Biochemist: The target is leucine rich repeat containing 20, from Clupeocephala: MTRTQRSSYSGKMAEAVANVARRINATVEEGKDSLDLSNCKLISFPEGVFKVLRSVSGNIQFITLADNEMKAISSKFFSTFTQLRELDLRGNVLTKLPDAVGEMEHLTSINLANNSFSDFPDKLTEIASLERIDLEGNSITEIPLEKLSAMPALKWLNVKSNPLDSNTQAALQSPHKFEILSTTGS

The starting design is a 70-residue minibinder: VSEQFFEDAQKIAKQVYEVAEKDGSLSEEQLKRIKDNAISGKKLTDYERDLKDLMFDVVMQFVKKMYAAQ

Folding the sequences together gives this model.
């Protein structure tokens, strides 16, 4: 990197950091029920967010962390945002979710599209309120259809663009209580 | 963490305060107190300290990413 390239890169980082701070501060001052940290170049959920938001975390019902570079999301995230209804984690590099996700009592929608899951995140099946799961564009080979069919609120599952194995593909031929998107016709 | 790592983080943190000041994204009072703390050690409220720490947490992520790309 040249001196000019490093200076430009440092300035872009500073803008990204200020942007995160602005969004978090606005959530506190305006009493928002949503948190938008999409496209912030984050590699992890910043620990400092929990401190800044501690007085208002119980108000947050909608979070997007879409289009970051996150490899993981902590159990603390889920134990902090207990009132979450919709969570958008699309476009990261997640491979798993912590077991704590299964304890979400109000979550109705989760978007995990375009991540790096190779195993279906089974704890999602423990979320009684969950209605919509988007896992398009991952590396999942097996789907726990029996567990999914037992979910009382599930209405929609998208697993398009996953390398589903032959047993799973065969099981998807049977009728299900909810809509499943599993392949795209040519 | 190396001395260069912390120097890079401090440099970026200074730029963050300048950017936040220019775009008015934080209140003038909050920024003035944070800048005064950096210059003279003047005390911050708990919220202002948490906000400053948040900004540094994010800076640290980006510096780590920069070093991993070497």
């Amino acid at each position: 990197m040249t001196r000019t390239q490093r200076s430009s890169y440092s300035g872009k980082m500073a803008e990204a950091v200020a942007n995160v701070a602005r969004r978090i501060n606005a959530t506190v001052e305006e009493g928002k029920d949503s948190l938008d940290l999409s496209n912030c170049k984050l590699i992890s959920f910043p620990e400092g967010v929990f401190k800044v938001l501690r007085s208002v975390s119980g108000n947050i019902q909608f979070i997007t962390l879409a289009d970051n570079e996150m490899k993981a999301i902590s159990s603390k995230f889920f134990s902090t945002f207990t009132q979450l209804r919709e969570l958008d984690l699309r476009g990261n590099v997640l491979t798993k979710l912590p077991d704590a996700v299964g304890e979400m009592e109000h979550l109705t929608s989760i978007n995990l599209a375009n991540n790096s899951f190779s195993d279906f995140p089974d704890k999602l099946t423990e979320i009684a309120s969950l209605e919509r799961i988007d896992l398009e564009g991952n590396s999942i080979t097996e789907i726990p259809l029996e567990k999914l069919s037992a979910m009382p609120a599930l209405k929609w599952l998208n697993v398009k663009s996953n390398p589903l194995d032959s047993n799973t593909q065969a099981a998807l031929q049977s009728p299900h209580k909810f809509e499943i998107l599993s392949t795209t016709g040519s | 963490v190396s001395e260069q790592f912390f120097e890079d983080a401090q440099k970026i943190a200074k730029q963050v305060y300048e950017v936040a000041e220019k775009d008015g994204s934080l209140s003038e009072e909050q920024l003035k107190r944070i800048k005064d703390n950096a210059i003279s050690g003047k005390k911050l409220t708990d919220y202002e300290r948490d906000l400053k720490d948040l900004m540094f947490d994010v800076v640290m992520q980006f510096v780590k990413k920069m070093y991993a790309a070497q």

What does the site look like?

Structural biologist: It is largely helical. Binder helix 3 lays Leu54, Val58 and Phe62 along a hydrophobic strip that includes target Met13, Val17, Val20, Ile24 and Pro46. Its polar residues reach the target loop around Ile43, while binder helix 1 contributes Ile12, Val16 and Val19. All structures and binding effects here are computed, with no experimental test.

Biochemist: How does D57N affect affinity?

Structural biologist: It has no discernible predicted effect. Binder Asp57 hydrogen-bonds to the backbone of target Gly48. Asparagine keeps that bond, adds one to the target's Glu47 backbone and touches Pro46, without evident benefit. The starting sequence remains the working design.

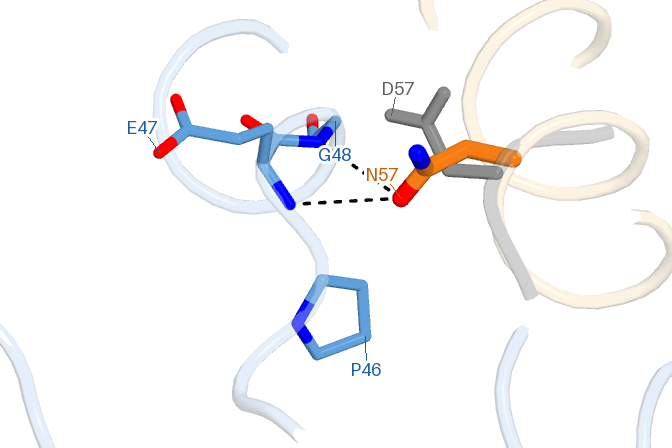
D57N beside target Pro46, Glu47 and Gly48, with the old side chain gray, the new one orange and target residues blue. Throughout, dashed lines are the polar contacts of just the one model drawn; only those that persist from model to model count as bonds in the text.

Biochemist: What does I12F/M55Y/K65W do to affinity?

Structural biologist: It sharply reduces predicted affinity, and the mutant is dropped. Binder Ile12 normally meets target Met13, Met55 meets target Val17 and Ala21, and Lys65 forms a salt bridge with target Glu69. Three aromatic replacements may crowd the interface, but the mutant cannot be placed reliably, so that is conjecture.

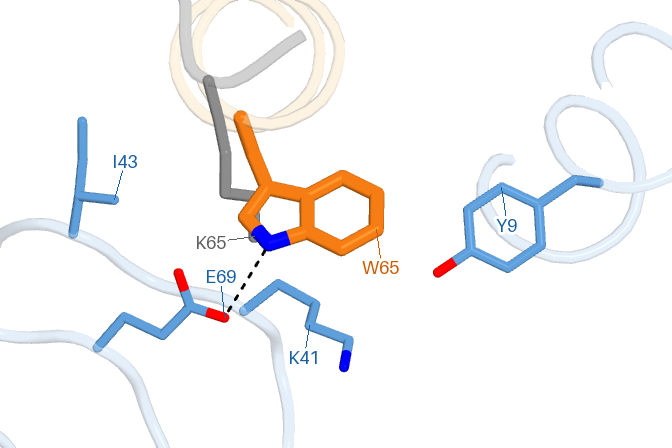
K65W with target Tyr9, Lys41, Ile43 and Glu69.

Biochemist: Does V16F/L51A/Q61V reduce affinity?

Structural biologist: Yes, predicted affinity decreases, so the working design stands. Binder Phe16 loses valine's contacts with target Ala14, Val17 and Ala18, and Ala51 only grazes the target. Binder Val61 touches target Pro46 but cannot make glutamine's hydrogen bonds to Ile43 and Ser44. Any of these could contribute.

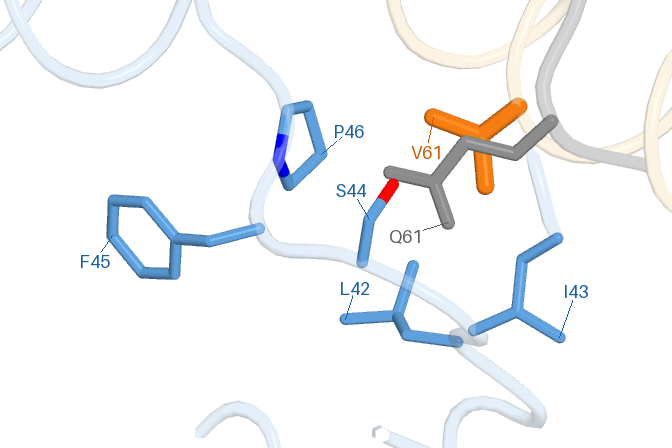
Q61V with target Leu42, Ile43, Ser44, Phe45 and Pro46.

Biochemist: Is binding gained or reduced with I12V/L51G/K65R?

Structural biologist: Greatly reduced, in the prediction, and the swaps are discarded. No dependable binding arrangement emerges to explain why. Binder Leu51 has only glancing target contacts, but glycine there could destabilize helix 3, while Val12 offers less surface to target Met13.

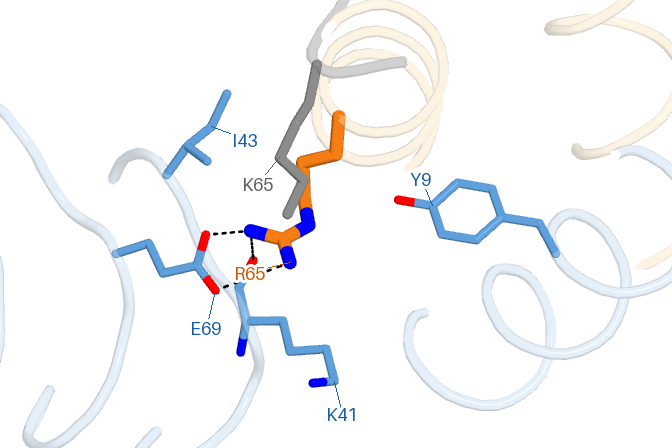
K65R with target Tyr9, Lys41, Ile43 and Glu69.

Biochemist: Evaluate the effect of Q10E.

Structural biologist: Predicted affinity increases, and Q10E enters the working design. Binder Gln10 has no consistent target contact, whereas Glu10 rests against target Ala14 and Glu15. Binder Leu51 also settles against target Ala21. Two neighboring glutamates should repel, so the gain may reflect a repositioning of helix 1.

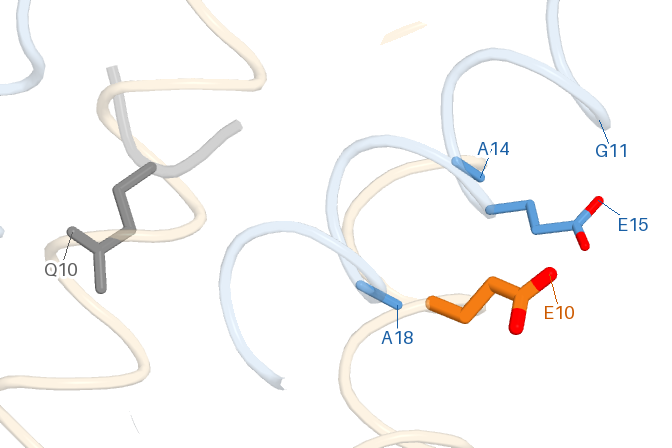
Q10E with target Gly11, Ala14, Glu15 and Ala18, the old binder superimposed on the new pose.

Biochemist: What does A9L/T45S/Q61N do to affinity?

Structural biologist: It raises modeled affinity, and all three swaps are kept. Binder Leu9 brushes target Ala21, and position 45 stays off the interface. The shorter Asn61 retains a hydrogen bond to the target's Ile43 backbone, though not to Ser44 in this model. Among other shifts, binder Asp53 gains a salt bridge to target Lys51. No single swap can take the credit.

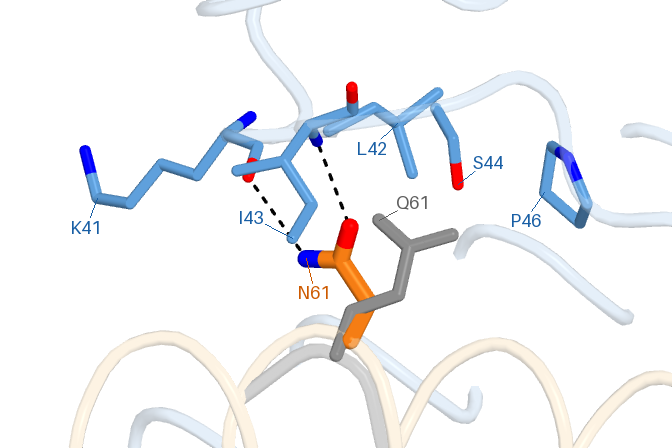
Q61N with target Lys41, Leu42, Ile43, Ser44 and Pro46.

Biochemist: Does G24P reduce affinity?

Structural biologist: No, predicted affinity increases, so Pro24 is carried forward. Neither residue at this binder loop position holds a target contact. Elsewhere, binder Asp57 picks up target Pro46, and binder Val59 leaves target Met13. Proline restricts a backbone that glycine leaves flexible, so it may steady the loop after helix 1.

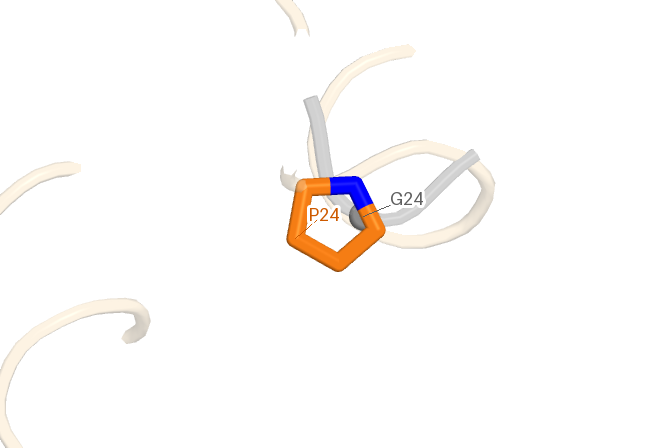
G24P, with no target residue near enough to show.

Biochemist: Is binding gained or reduced with V1F/F6Y/E18A?

Structural biologist: Predicted binding is much reduced, and the mutant is set aside. Binder Phe1 still touches target Asn25, but the backbone hydrogen bond to target Glu29 disappears. Binder Tyr6 stays against target Ala21 and Arg22 and hydrogen-bonds to Asn25. Binder Ala18 loses glutamate's hydrogen bond to target Ser10, which binder Lys14 also leaves. Together, the swaps may loosen both ends of helix 1.

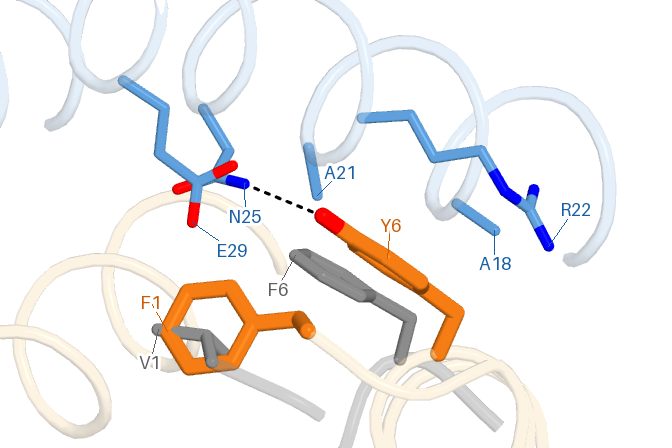
F6Y and V1F with target Ala18, Ala21, Arg22, Asn25 and Glu29.

Biochemist: How does Y17Q/D57L/K65R affect affinity?

Structural biologist: Computed affinity falls steeply, so none is kept. Binder Tyr17 covers target Tyr9, Ser10 and Met13, while glutamine reaches Met13 and Ala14. Binder Leu57 cannot make aspartate's hydrogen bond to target Gly48, and binder Lys14 and Glu18 lose target Ser10. Binder Arg65 preserves the salt bridge to target Glu69 but loses the bond to the Lys41 backbone. Each swap is a plausible contributor.

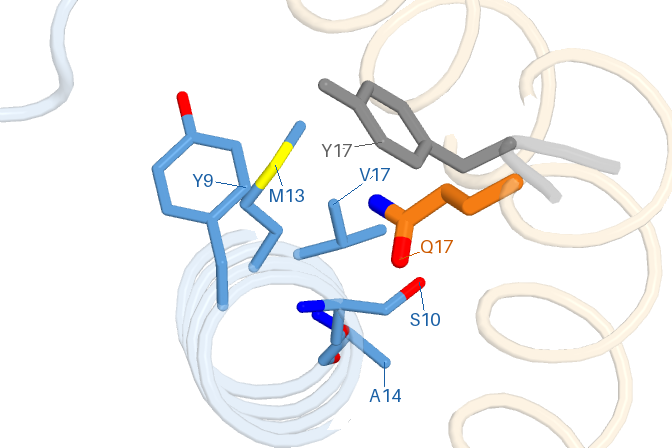
Y17Q with target Tyr9, Ser10, Met13, Ala14 and Val17.

Biochemist: What does K64Q do to affinity?

Structural biologist: It leaves predicted affinity about the same, and binder Lys64 stays. Both side chains lie against target Ile43, suggesting that this contact needs no positive charge.

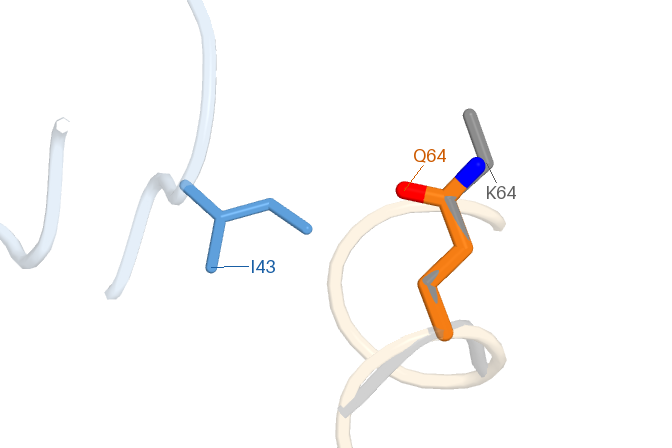
K64Q beside target Ile43.

Biochemist: Does A38K reduce affinity?

Structural biologist: No, modeled affinity seems steady, and the swap is not adopted. Neither side chain at this binder loop position engages the target. Binder Asn61 trades a backbone hydrogen bond at target Ser44 for one at Lys41, and some nearby packing is lost, with little apparent consequence.

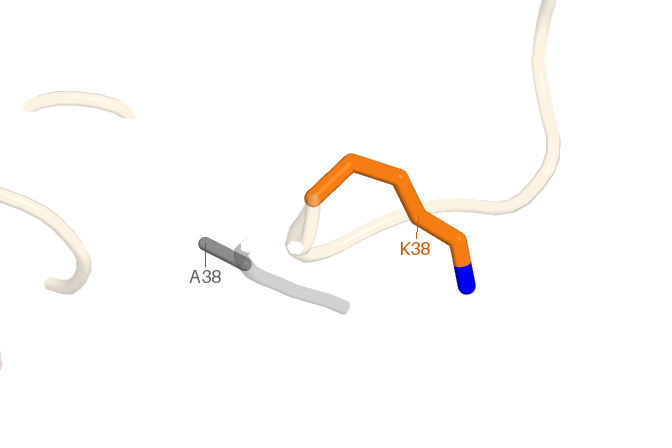
A38K, with no target residue within drawing range.

Biochemist: Is binding gained or reduced with K64F?

Structural biologist: Neither; predicted binding is essentially unchanged, so the working design keeps Lys64. The ring only skims target Ile43, where lysine rests against it. Extra hydrophobic surface seems to find little to bury here.

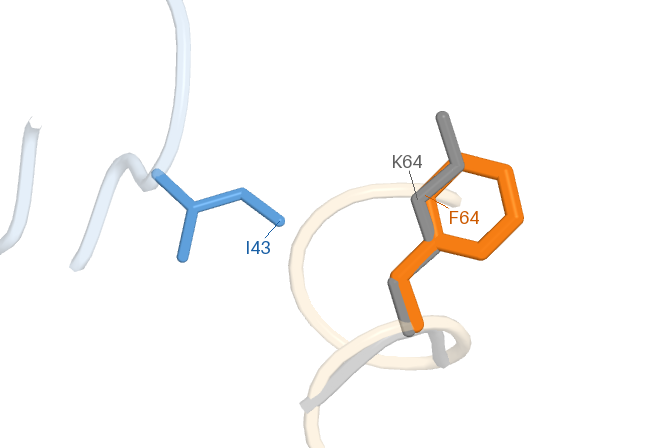
K64F beside target Ile43.

Biochemist: Evaluate the effect of E21W.

Structural biologist: No clear change in affinity is predicted, and binder Glu21 remains. Its salt bridge with target Arg6 gives way to tryptophan lying against the same residue. Aromatic rings can pair well with arginine, so one interaction may compensate for the other.

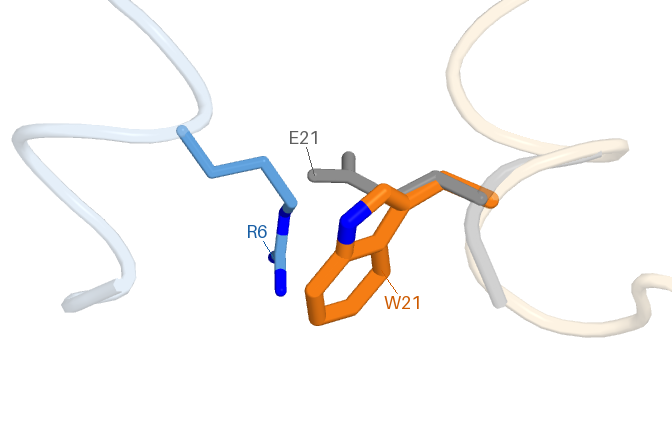
E21W beside target Arg6.

Biochemist: What does K35Y/N37D/K42L do to affinity?

Structural biologist: It leaves computed affinity roughly level, and the swaps are left out. These positions, in binder helix 2 and a loop, have no lasting target contact before or after. Binder Met55 gains target Ala18 and Ala21 while binder Ala13 loses target Ala14 and Val17, perhaps an even trade.

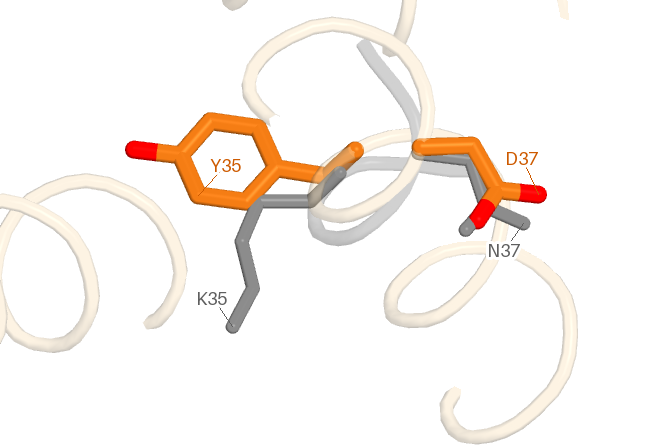
K35Y and N37D, with no target residue close enough to appear.

Biochemist: Does Q4R reduce affinity?

Structural biologist: No, predicted affinity seems steady, so binder Gln4 stays. Although this position is in helix 1, neither glutamine nor arginine consistently reaches the target.

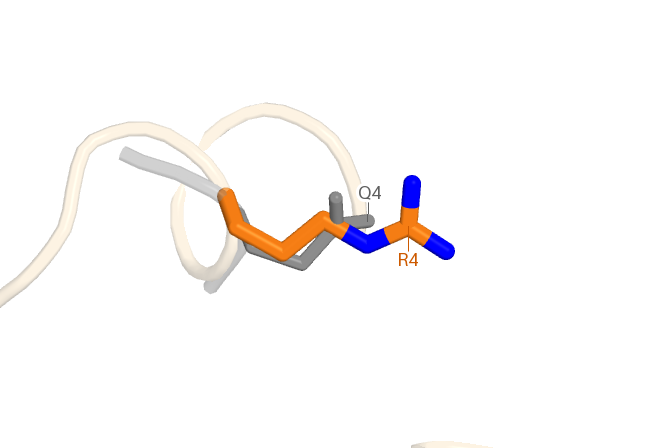
Q4R, with no target residue near enough to draw.

Biochemist: Which design comes out best overall?

Structural biologist: The one carrying A9L/Q10E/G24P/T45S/Q61N, with a confidently modeled interface and far better predicted binding than the start: VSEQFFEDLEKIAKQVYEVAEKDPSLSEEQLKRIKDNAISGKKLSDYERDLKDLMFDVVMNFVKKMYAAQ

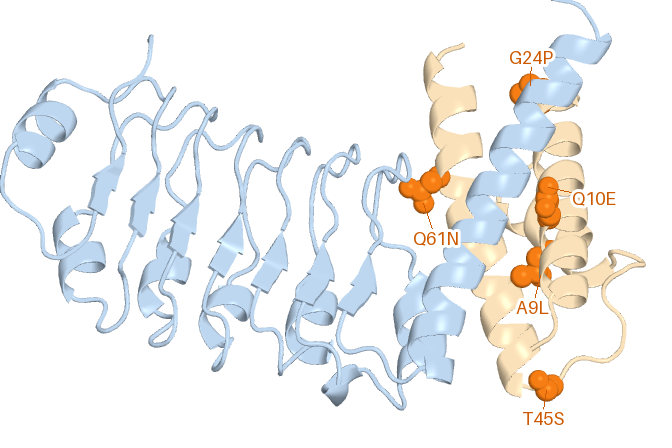
The final complex, with the target pale blue, the binder pale orange and side chains that differ from the start as orange spheres.

Biochemist: What does this target want from a binder?

Structural biologist: The predictions favor two helices covering its hydrophobic strip. On binder helix 3, nonpolar Leu54, Met55, Val58 and Phe62 form the center, judging by contacts, since none is swapped alone. Beside them, the favored design has hydrogen-bonding side chains at 57 and 61 for the target's backbone, and Lys65 for target Glu69.

Binder helix 1 presents a different face than at the start: aromatic Phe6 and Tyr17, small Ala13 against target Val17, Glu10 over target Ala14, and Glu18 bonding to target Ser10. Glu10 and the loop's Pro24 are the binder swaps that help individually. Positions 21 and 64 tolerate the alternatives tried, and swaps at 4, 35, 37, 38 and 42 offer no predicted gain.

The predictions disfavor combinations that strip hydrogen bonds from the interface rim, load contact positions with bulky aromatics, or put glycine into helix 3, although each warning rests on several swaps made together.